Researcher: The target is the flagellar biosynthesis repressor FlbT from Alphaproteobacteria: MPLKINVKPGEKFVVNGAVMVAGKKGASLVLQNEATILLGKDIMQEEDANTPAKRIYFTILLMYLDQDESDQYRNTFLELVESFLEATTFKEVRMTLLNIVQDVNEKRFYRALKTCKALMNYESEILKIGTPAAVGS

The starting antibody Fv is: VH: QVQLVQSGAEVRKPGASVKVSCKASGDTFSKYFISWVRQAPGQGLEWMGSIKAKFDLKAYAQKFQGRVTITADESTSTAYMELSSLRSEDTAIYYCARENPALWYLDSWGKGTLVTVSS VL: DIQMTQSPSTLSASIGDRVTITCRASEGISYYLAWYQQKPGKAPKLLIYKASSLQSGAPSRFSGSGSGTDFTLTISSLQPDDFATYYCQQLQEKPTTFGGGTKLEIK

Predicted complex (target, then binder):
Amino acid sequence: MPLKINVKPGEKFVVNGAVMVAGKKGASLVLQNEATILLGKDIMQEEDANTPAKRIYFTILLMYLDQDESDQYRNTFLELVESFLEATTFKEVRMTLLNIVQDVNEKRFYRALKTCKALMNYESEILKIGTPAAVGS
Amino acid sequence: QVQLVQSGAEVRKPGASVKVSCKASGDTFSKYFISWVRQAPGQGLEWMGSIKAKFDLKAYAQKFQGRVTITADESTSTAYMELSSLRSEDTAIYYCARENPALWYLDSWGKGTLVTVSS
Amino acid sequence: DIQMTQSPSTLSASIGDRVTITCRASEGISYYLAWYQQKPGKAPKLLIYKASSLQSGAPSRFSGSGSGTDFTLTISSLQPDDFATYYCQQLQEKPTTFGGGTKLEIK
Repeated sequence: MPLKINVKPGEKFVVNGAVMVAGKKGASLVLQNEATILLGKDIMQEEDANTPAKRIYFTILLMYLDQDESDQYRNTFLELVESFLEATTFKEVRMTLLNIVQDVNEKRFYRALKTCKALMNYESEILKIGTPAAVGS
Repeated sequence: QVQLVQSGAEVRKPGASVKVSCKASGDTFSKYFISWVRQAPGQGLEWMGSIKAKFDLKAYAQKFQGRVTITADESTSTAYMELSSLRSEDTAIYYCARENPALWYLDSWGKGTLVTVSS
Repeated sequence: DIQMTQSPSTLSASIGDRVTITCRASEGISYYLAWYQQKPGKAPKLLIYKASSLQSGAPSRFSGSGSGTDFTLTISSLQPDDFATYYCQQLQEKPTTFGGGTKLEIK
């Protein structure tokens, strides 16, 4: 099915790993076949990456935007993952994170981002109940 | 090893603007976030904002929103911080530093640029 | 914004002493804390990131501990090169904020 994309002036978006910036009038595009897409809130701002899961997401996002030099973010990614694993004992959360690590190691960044959104949603539900620093301790 | 070379000291009158430069040595400038931090005489440190030159990813401290403009030029490996509507309390040393992309700590610092605002 | 309170503001100590500097956040910051050393007329230098991780090239006599709101920087055996001002920085949210500093002086 064709997919319509409407992008505000000056806004970044990604189609099949190509990073684009809309011109001063914005952009209206129709994708006539399947593509991987990041729009709007999928392109997290640095200052919004203020939870453990969001920091992991943002690091993967940088890898995805800069795929040819993604290895530069690897140490930061692994440190964030290590800290997250130390803070959580919930088996489902740990397995989700390990799946993200596997995807990142195999350079499947788009899939890692999608899985990391599930991690962020889970983290958000825990924050509504309690303190994020106590997750899994 | 990244070295950050900052422009020389500046003197300005209140109401003027100042633009400080920060040139990274080496060829990987576009990959870094560069943060700007200031320190008034005898005072602590204050984060102002950051930029990643590749993809023009920016963040600003709300306190400086509207007065500070942070830019970068990949071709010269140089970041810039411009502060407008200067006041005497803007007298400070302005540092640039390399910022870890998701942990935000500042692992390499320029030597600083003294900006003096006096009437 | 998250406020960072350092104590003491000034600390006198002798070479060989064990020194502890504290930093308290106004709200939980998990492990997102860094420590910096600054000597007069010089830029700050990173010592500790992620509350307890020693920066490459920093002396092993420096260590950091804590999580949540209360953090410490420890120098196990004070050396002449360690007389400086120390700052903590919270990295939980932007704008990131620094403590007021602790000046470490020769007794």

Where do they meet?

Modeller: Mostly on the target's helices, where hydrophobic F58, L62, L65 and L80 lie among charged E46, R55, D66 and E79. Numbering is sequential along each chain, with antibody residues marked heavy or light. All structures and outcomes here are computed predictions, not measurements.

Researcher: What does heavy L57M + light S53T do? Heavy L57 touches target K12; light S53 has no steady contact.

Modeller: This mutant is predicted to bind better and becomes the parent. Methionine meets target L62, threonine stays uninvolved, and light Y31 gains a hydrogen bond to target S83. Hydrophobic packing may contribute, but neither substitution is isolated.

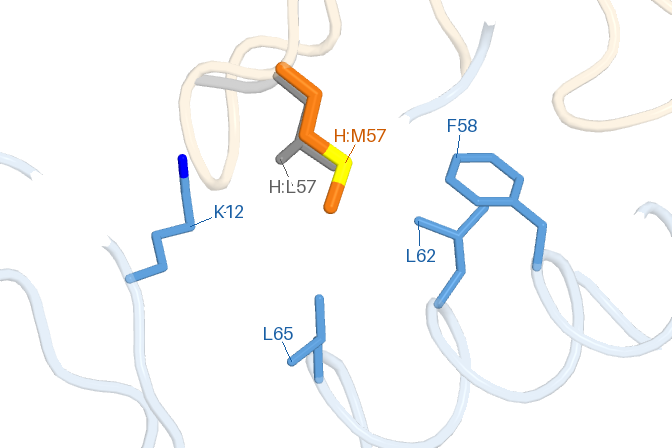
Heavy L57M, old side chain gray and new orange, with target K12, F58, L62 and L65 in blue. These views use one predicted model apiece and draw its polar contacts as dashes; the text counts only contacts that most of the models share.

Researcher: And heavy L103K + Y105P, in CDR-H3? The leucine rests against target L80, while the tyrosine grazes E79.

Modeller: Predicted binding is far weaker. No reliable pose emerges, so I can only suspect misplaced charge or a loop distorted by proline.

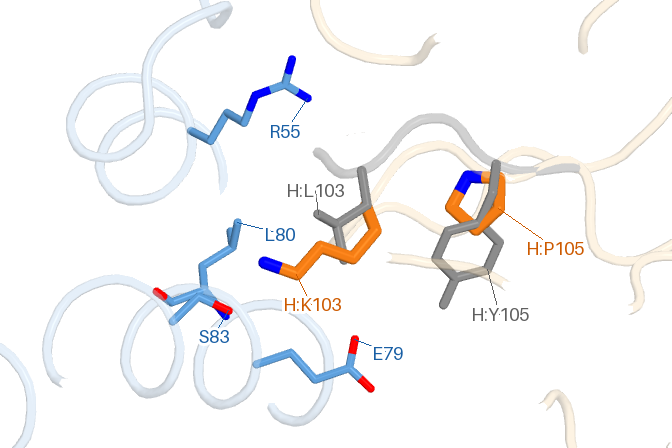
Heavy L103K + Y105P laid onto the parent's pose, with target R55, E79, L80 and S83.

Researcher: Heavy F55, in CDR-H2, touches target K12, V19, L65 and D66, and its backbone hydrogen-bonds to K12. What about F55H?

Modeller: It ranks about the same, so the parent stays. Histidine loses the V19 contact and backbone bond, perhaps compensating with its new hydrogen bond to target D66.

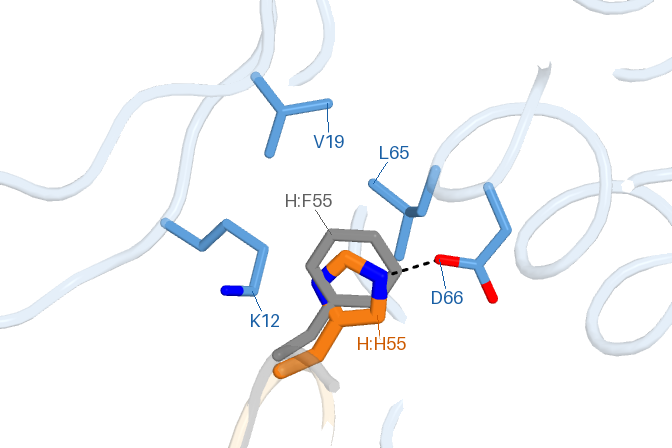
Heavy F55H with target K12, V19, L65 and D66.

Researcher: What if heavy L103E alone replaces the leucine against target L80?

Modeller: Predicted affinity is much lower. Glutamate sits near target E79, and hydrogen bonds from heavy N100 to target T76 and light Y49 to target E79 disappear. Charge repulsion and lost hydrophobic packing are likely causes.

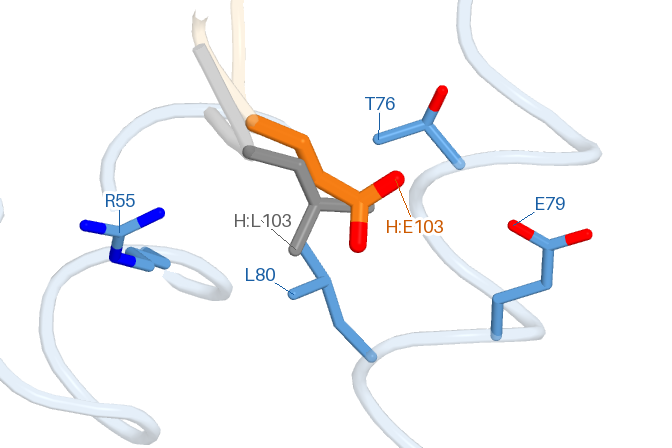
Heavy L103E with target T76, E79 and L80.

Researcher: Back at the phenylalanine against target V19 and L65, how does heavy F55M fare?

Modeller: It ranks worse. Methionine touches target L62 and L65 but lets go of K12, V19 and D66, which may account for the cost in this parent.

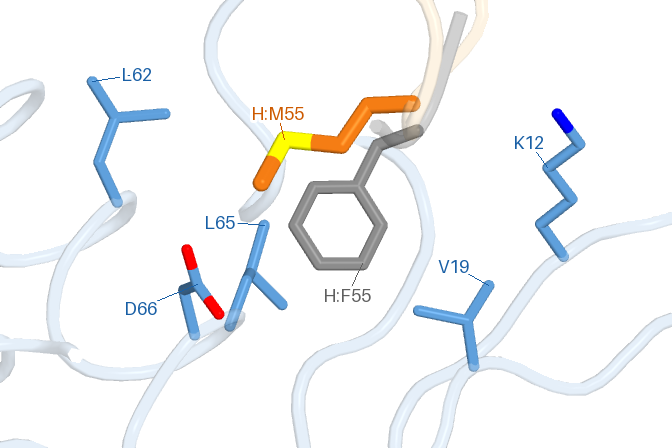
Heavy F55M with target K12, V19, L62, L65 and D66.

Researcher: Light L91, in CDR-L3, hydrogen-bonds through its backbone to target R55. What happens with L91P?

Modeller: The mutant is predicted to bind far worse. That bond survives, so the contacts don't explain it; proline may strain the loop.

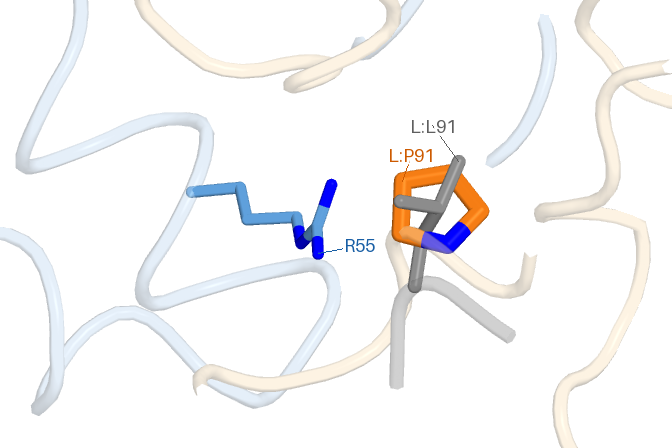
Light L91P with target R55.

Researcher: And heavy F33W + light S30K? The phenylalanine lies against target E46 and F58; the serine brushes V135.

Modeller: Together they are expected to hurt. Tryptophan keeps both contacts and lysine reaches target P52, but heavy K52 leaves target L62. The larger ring may crowd its neighbours, though either substitution could be responsible.

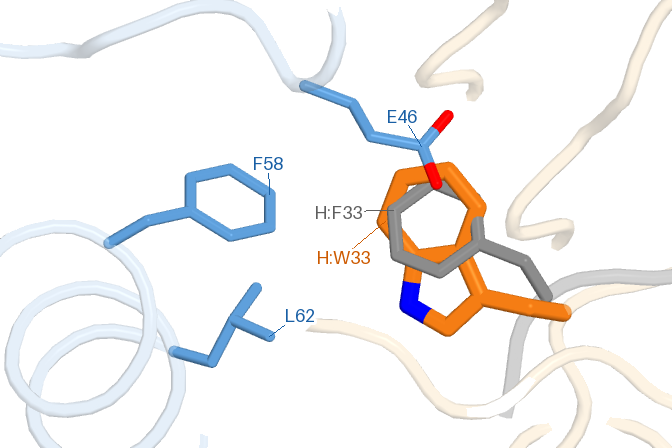
Heavy F33W with target E46, F58 and L62.

Researcher: Heavy A102 also makes a backbone hydrogen bond to target R55. What does A102S do?

Modeller: Predicted affinity is essentially unchanged, and alanine stays. Serine keeps that bond and adds one to target T59, perhaps only repaying the cost of taking its hydroxyl out of water.

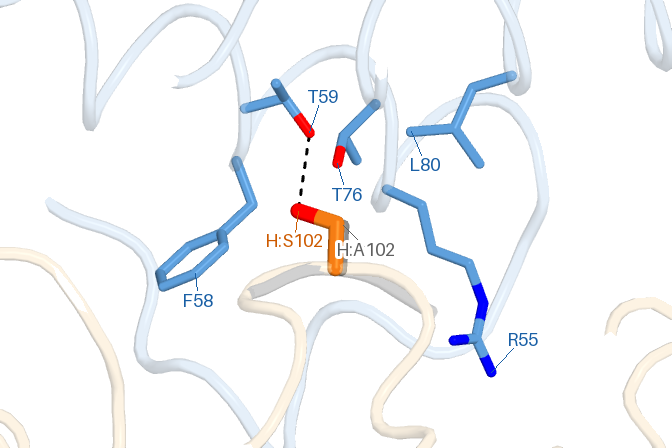
Heavy A102S with target R55, F58 and T59.

Researcher: What about light Y31W, in CDR-L1? The tyrosine touches and hydrogen-bonds to target S83.

Modeller: It ranks about level and is not kept. Tryptophan retains the contact without the bond, suggesting that bond matters little.

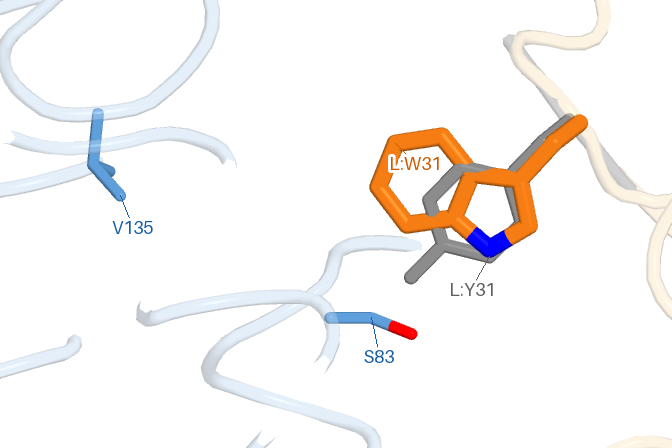
Light Y31W with target S83 and V135.

Researcher: Heavy K31, in CDR-H1, leans on target Q72 in this parent. How does K31H compare?

Modeller: Predicted binding is stronger, making this the parent. Histidine touches target D66, E69 and Q72, hydrogen-bonding to D66 and, through its backbone, to Y73. The compact polar ring seems to fit this patch, although heavy K52 and light Y31 each lose a hydrogen bond.

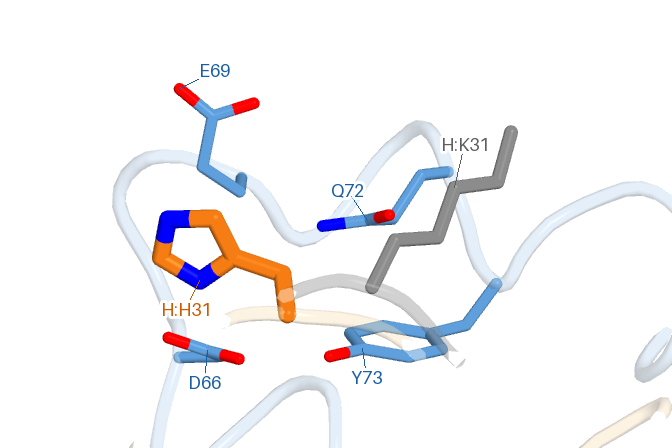
Heavy K31H with target D66, E69, Q72 and Y73.

Researcher: And heavy F55M on this parent, where phenylalanine still meets target V19, L65 and D66?

Modeller: Now it ranks about the same, and phenylalanine stays. Methinine keeps target V19, L65 and the backbone bond to K12, possibly explaining why it is tolerated here.

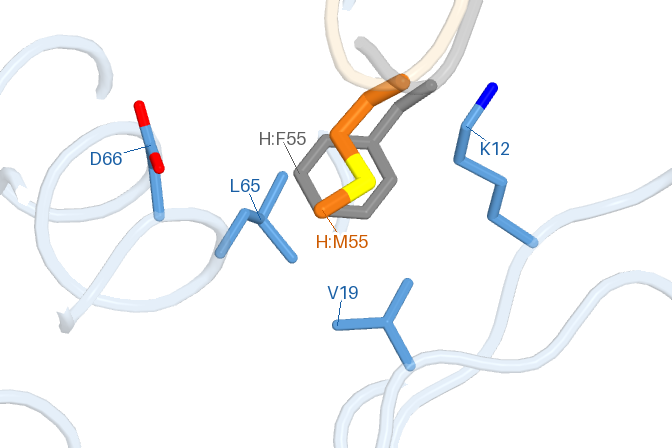
Heavy F55M with target K12, V19, L65 and D66.

Researcher: Heavy E99 sits near like-charged target E46, and light S30 touches target G136. What about heavy E99K + light S30A?

Modeller: Predicted affinity is lower. Lysine forms a salt bridge with target E46, but heavy F33 and S50 lose their contacts with that glutamate, and alanine has no steady partner. These losses may outweigh the bridge; the substitutions' effects cannot be separated.

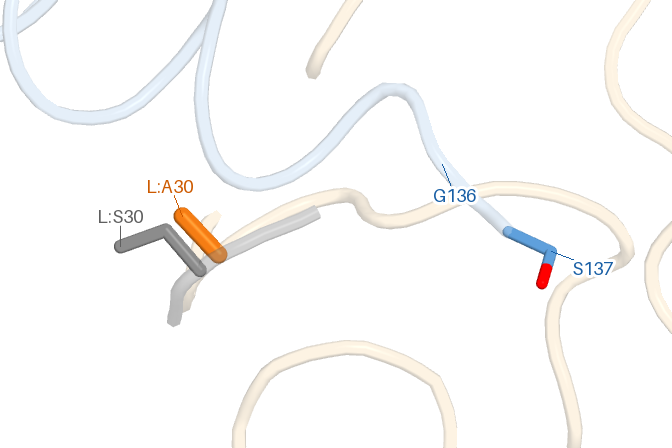
Light S30A with target G136 and S137.

Researcher: And heavy A102P + light Y32M? Both original residues lie against target R55.

Modeller: The pair is predicted to bind worse. Both replacements still touch R55, and proline reaches target L80, but alanine's backbone bond to R55 is gone. That loss or the missing tyrosine ring could be responsible.

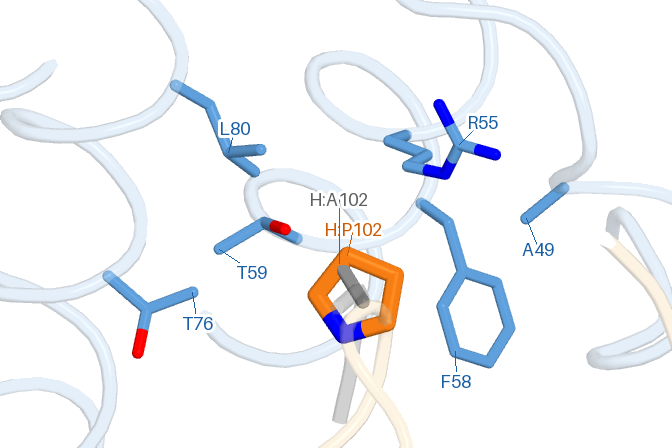
Heavy A102P with target R55, F58, T59 and L80.

Researcher: What does heavy E99G do, removing the side chain beside target E46?

Modeller: It is expected to hurt. Glycine makes no steady contact, and heavy H31 and K52 lose interactions with target D66. Since both mutants at this position rank worse, glutamate may support the loop arrangement despite its charge.

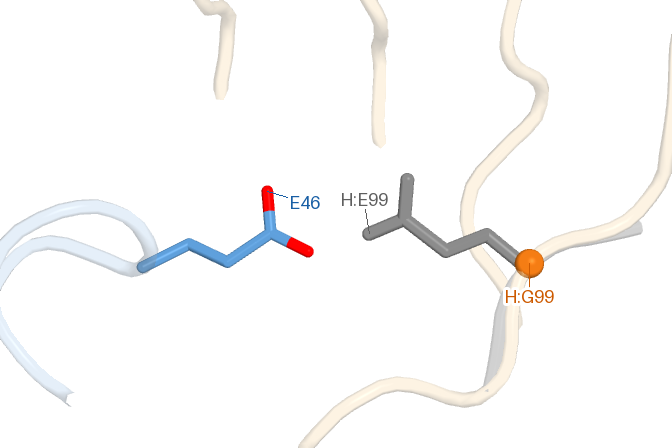
Heavy E99G with target E46.

Researcher: Heavy W104, in CDR-H3, covers target E46, E47 and A49. What happens with W104R?

Modeller: It is predicted to bind better and is carried forward. Arginine forms a salt bridge with target E46 and hydrogen-bonds to that residue's backbone and to target N50. These polar contacts probably outweigh repulsion from nearby target R55. Meanwhile, heavy H31 trades its hydrogen bonds for one to target E69.

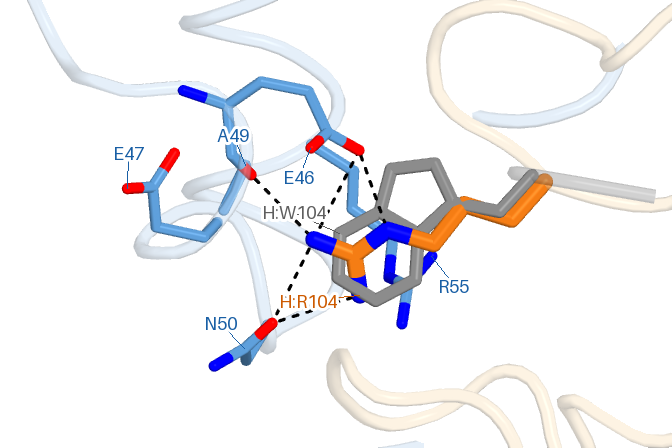
Heavy W104R with target E46, E47, A49, N50 and R55.

Researcher: Which design is best overall?

Modeller: Heavy K31H + L57M + W104R with light S53T, which has a confidently modelled interface and ranks far better than the start: VH: QVQLVQSGAEVRKPGASVKVSCKASGDTFSHYFISWVRQAPGQGLEWMGSIKAKFDMKAYAQKFQGRVTITADESTSTAYMELSSLRSEDTAIYYCARENPALRYLDSWGKGTLVTVSS VL: DIQMTQSPSTLSASIGDRVTITCRASEGISYYLAWYQQKPGKAPKLLIYKASTLQSGAPSRFSGSGSGTDFTLTISSLQPDDFATYYCQQLQEKPTTFGGGTKLEIK

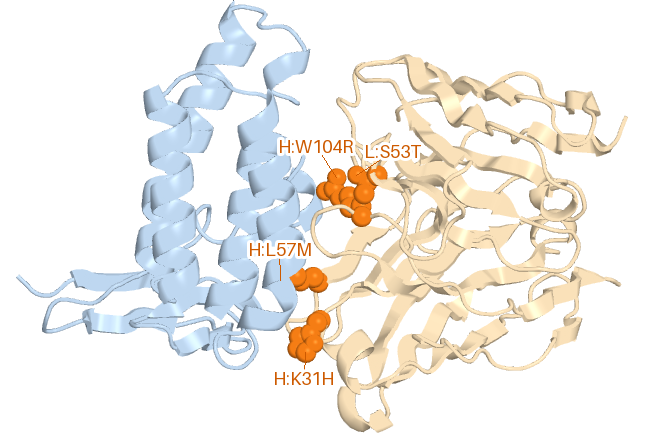
The final complex, target pale blue and binder pale orange, with side chains that differ from the start as orange spheres.

Researcher: What does this target want from a binder?

Modeller: The predictions favor arginine at heavy 104 beside target E46, and histidine at heavy 31 near target E69 and Q72. They favor hydrophobic leucine at heavy 103 against target L80, and possibly methionine at heavy 57 against target F58 and L62. Heavy 55 accepts phenylalanine or histidine, while methionine's effect depends on the parent.

They also favor keeping heavy E99 and the backbone bonds to target R55, and avoiding charge at heavy 103 and proline at light 91. An extra hydrogen bond or salt bridge does not by itself ensure stronger predicted binding, especially when neighbouring contacts are lost.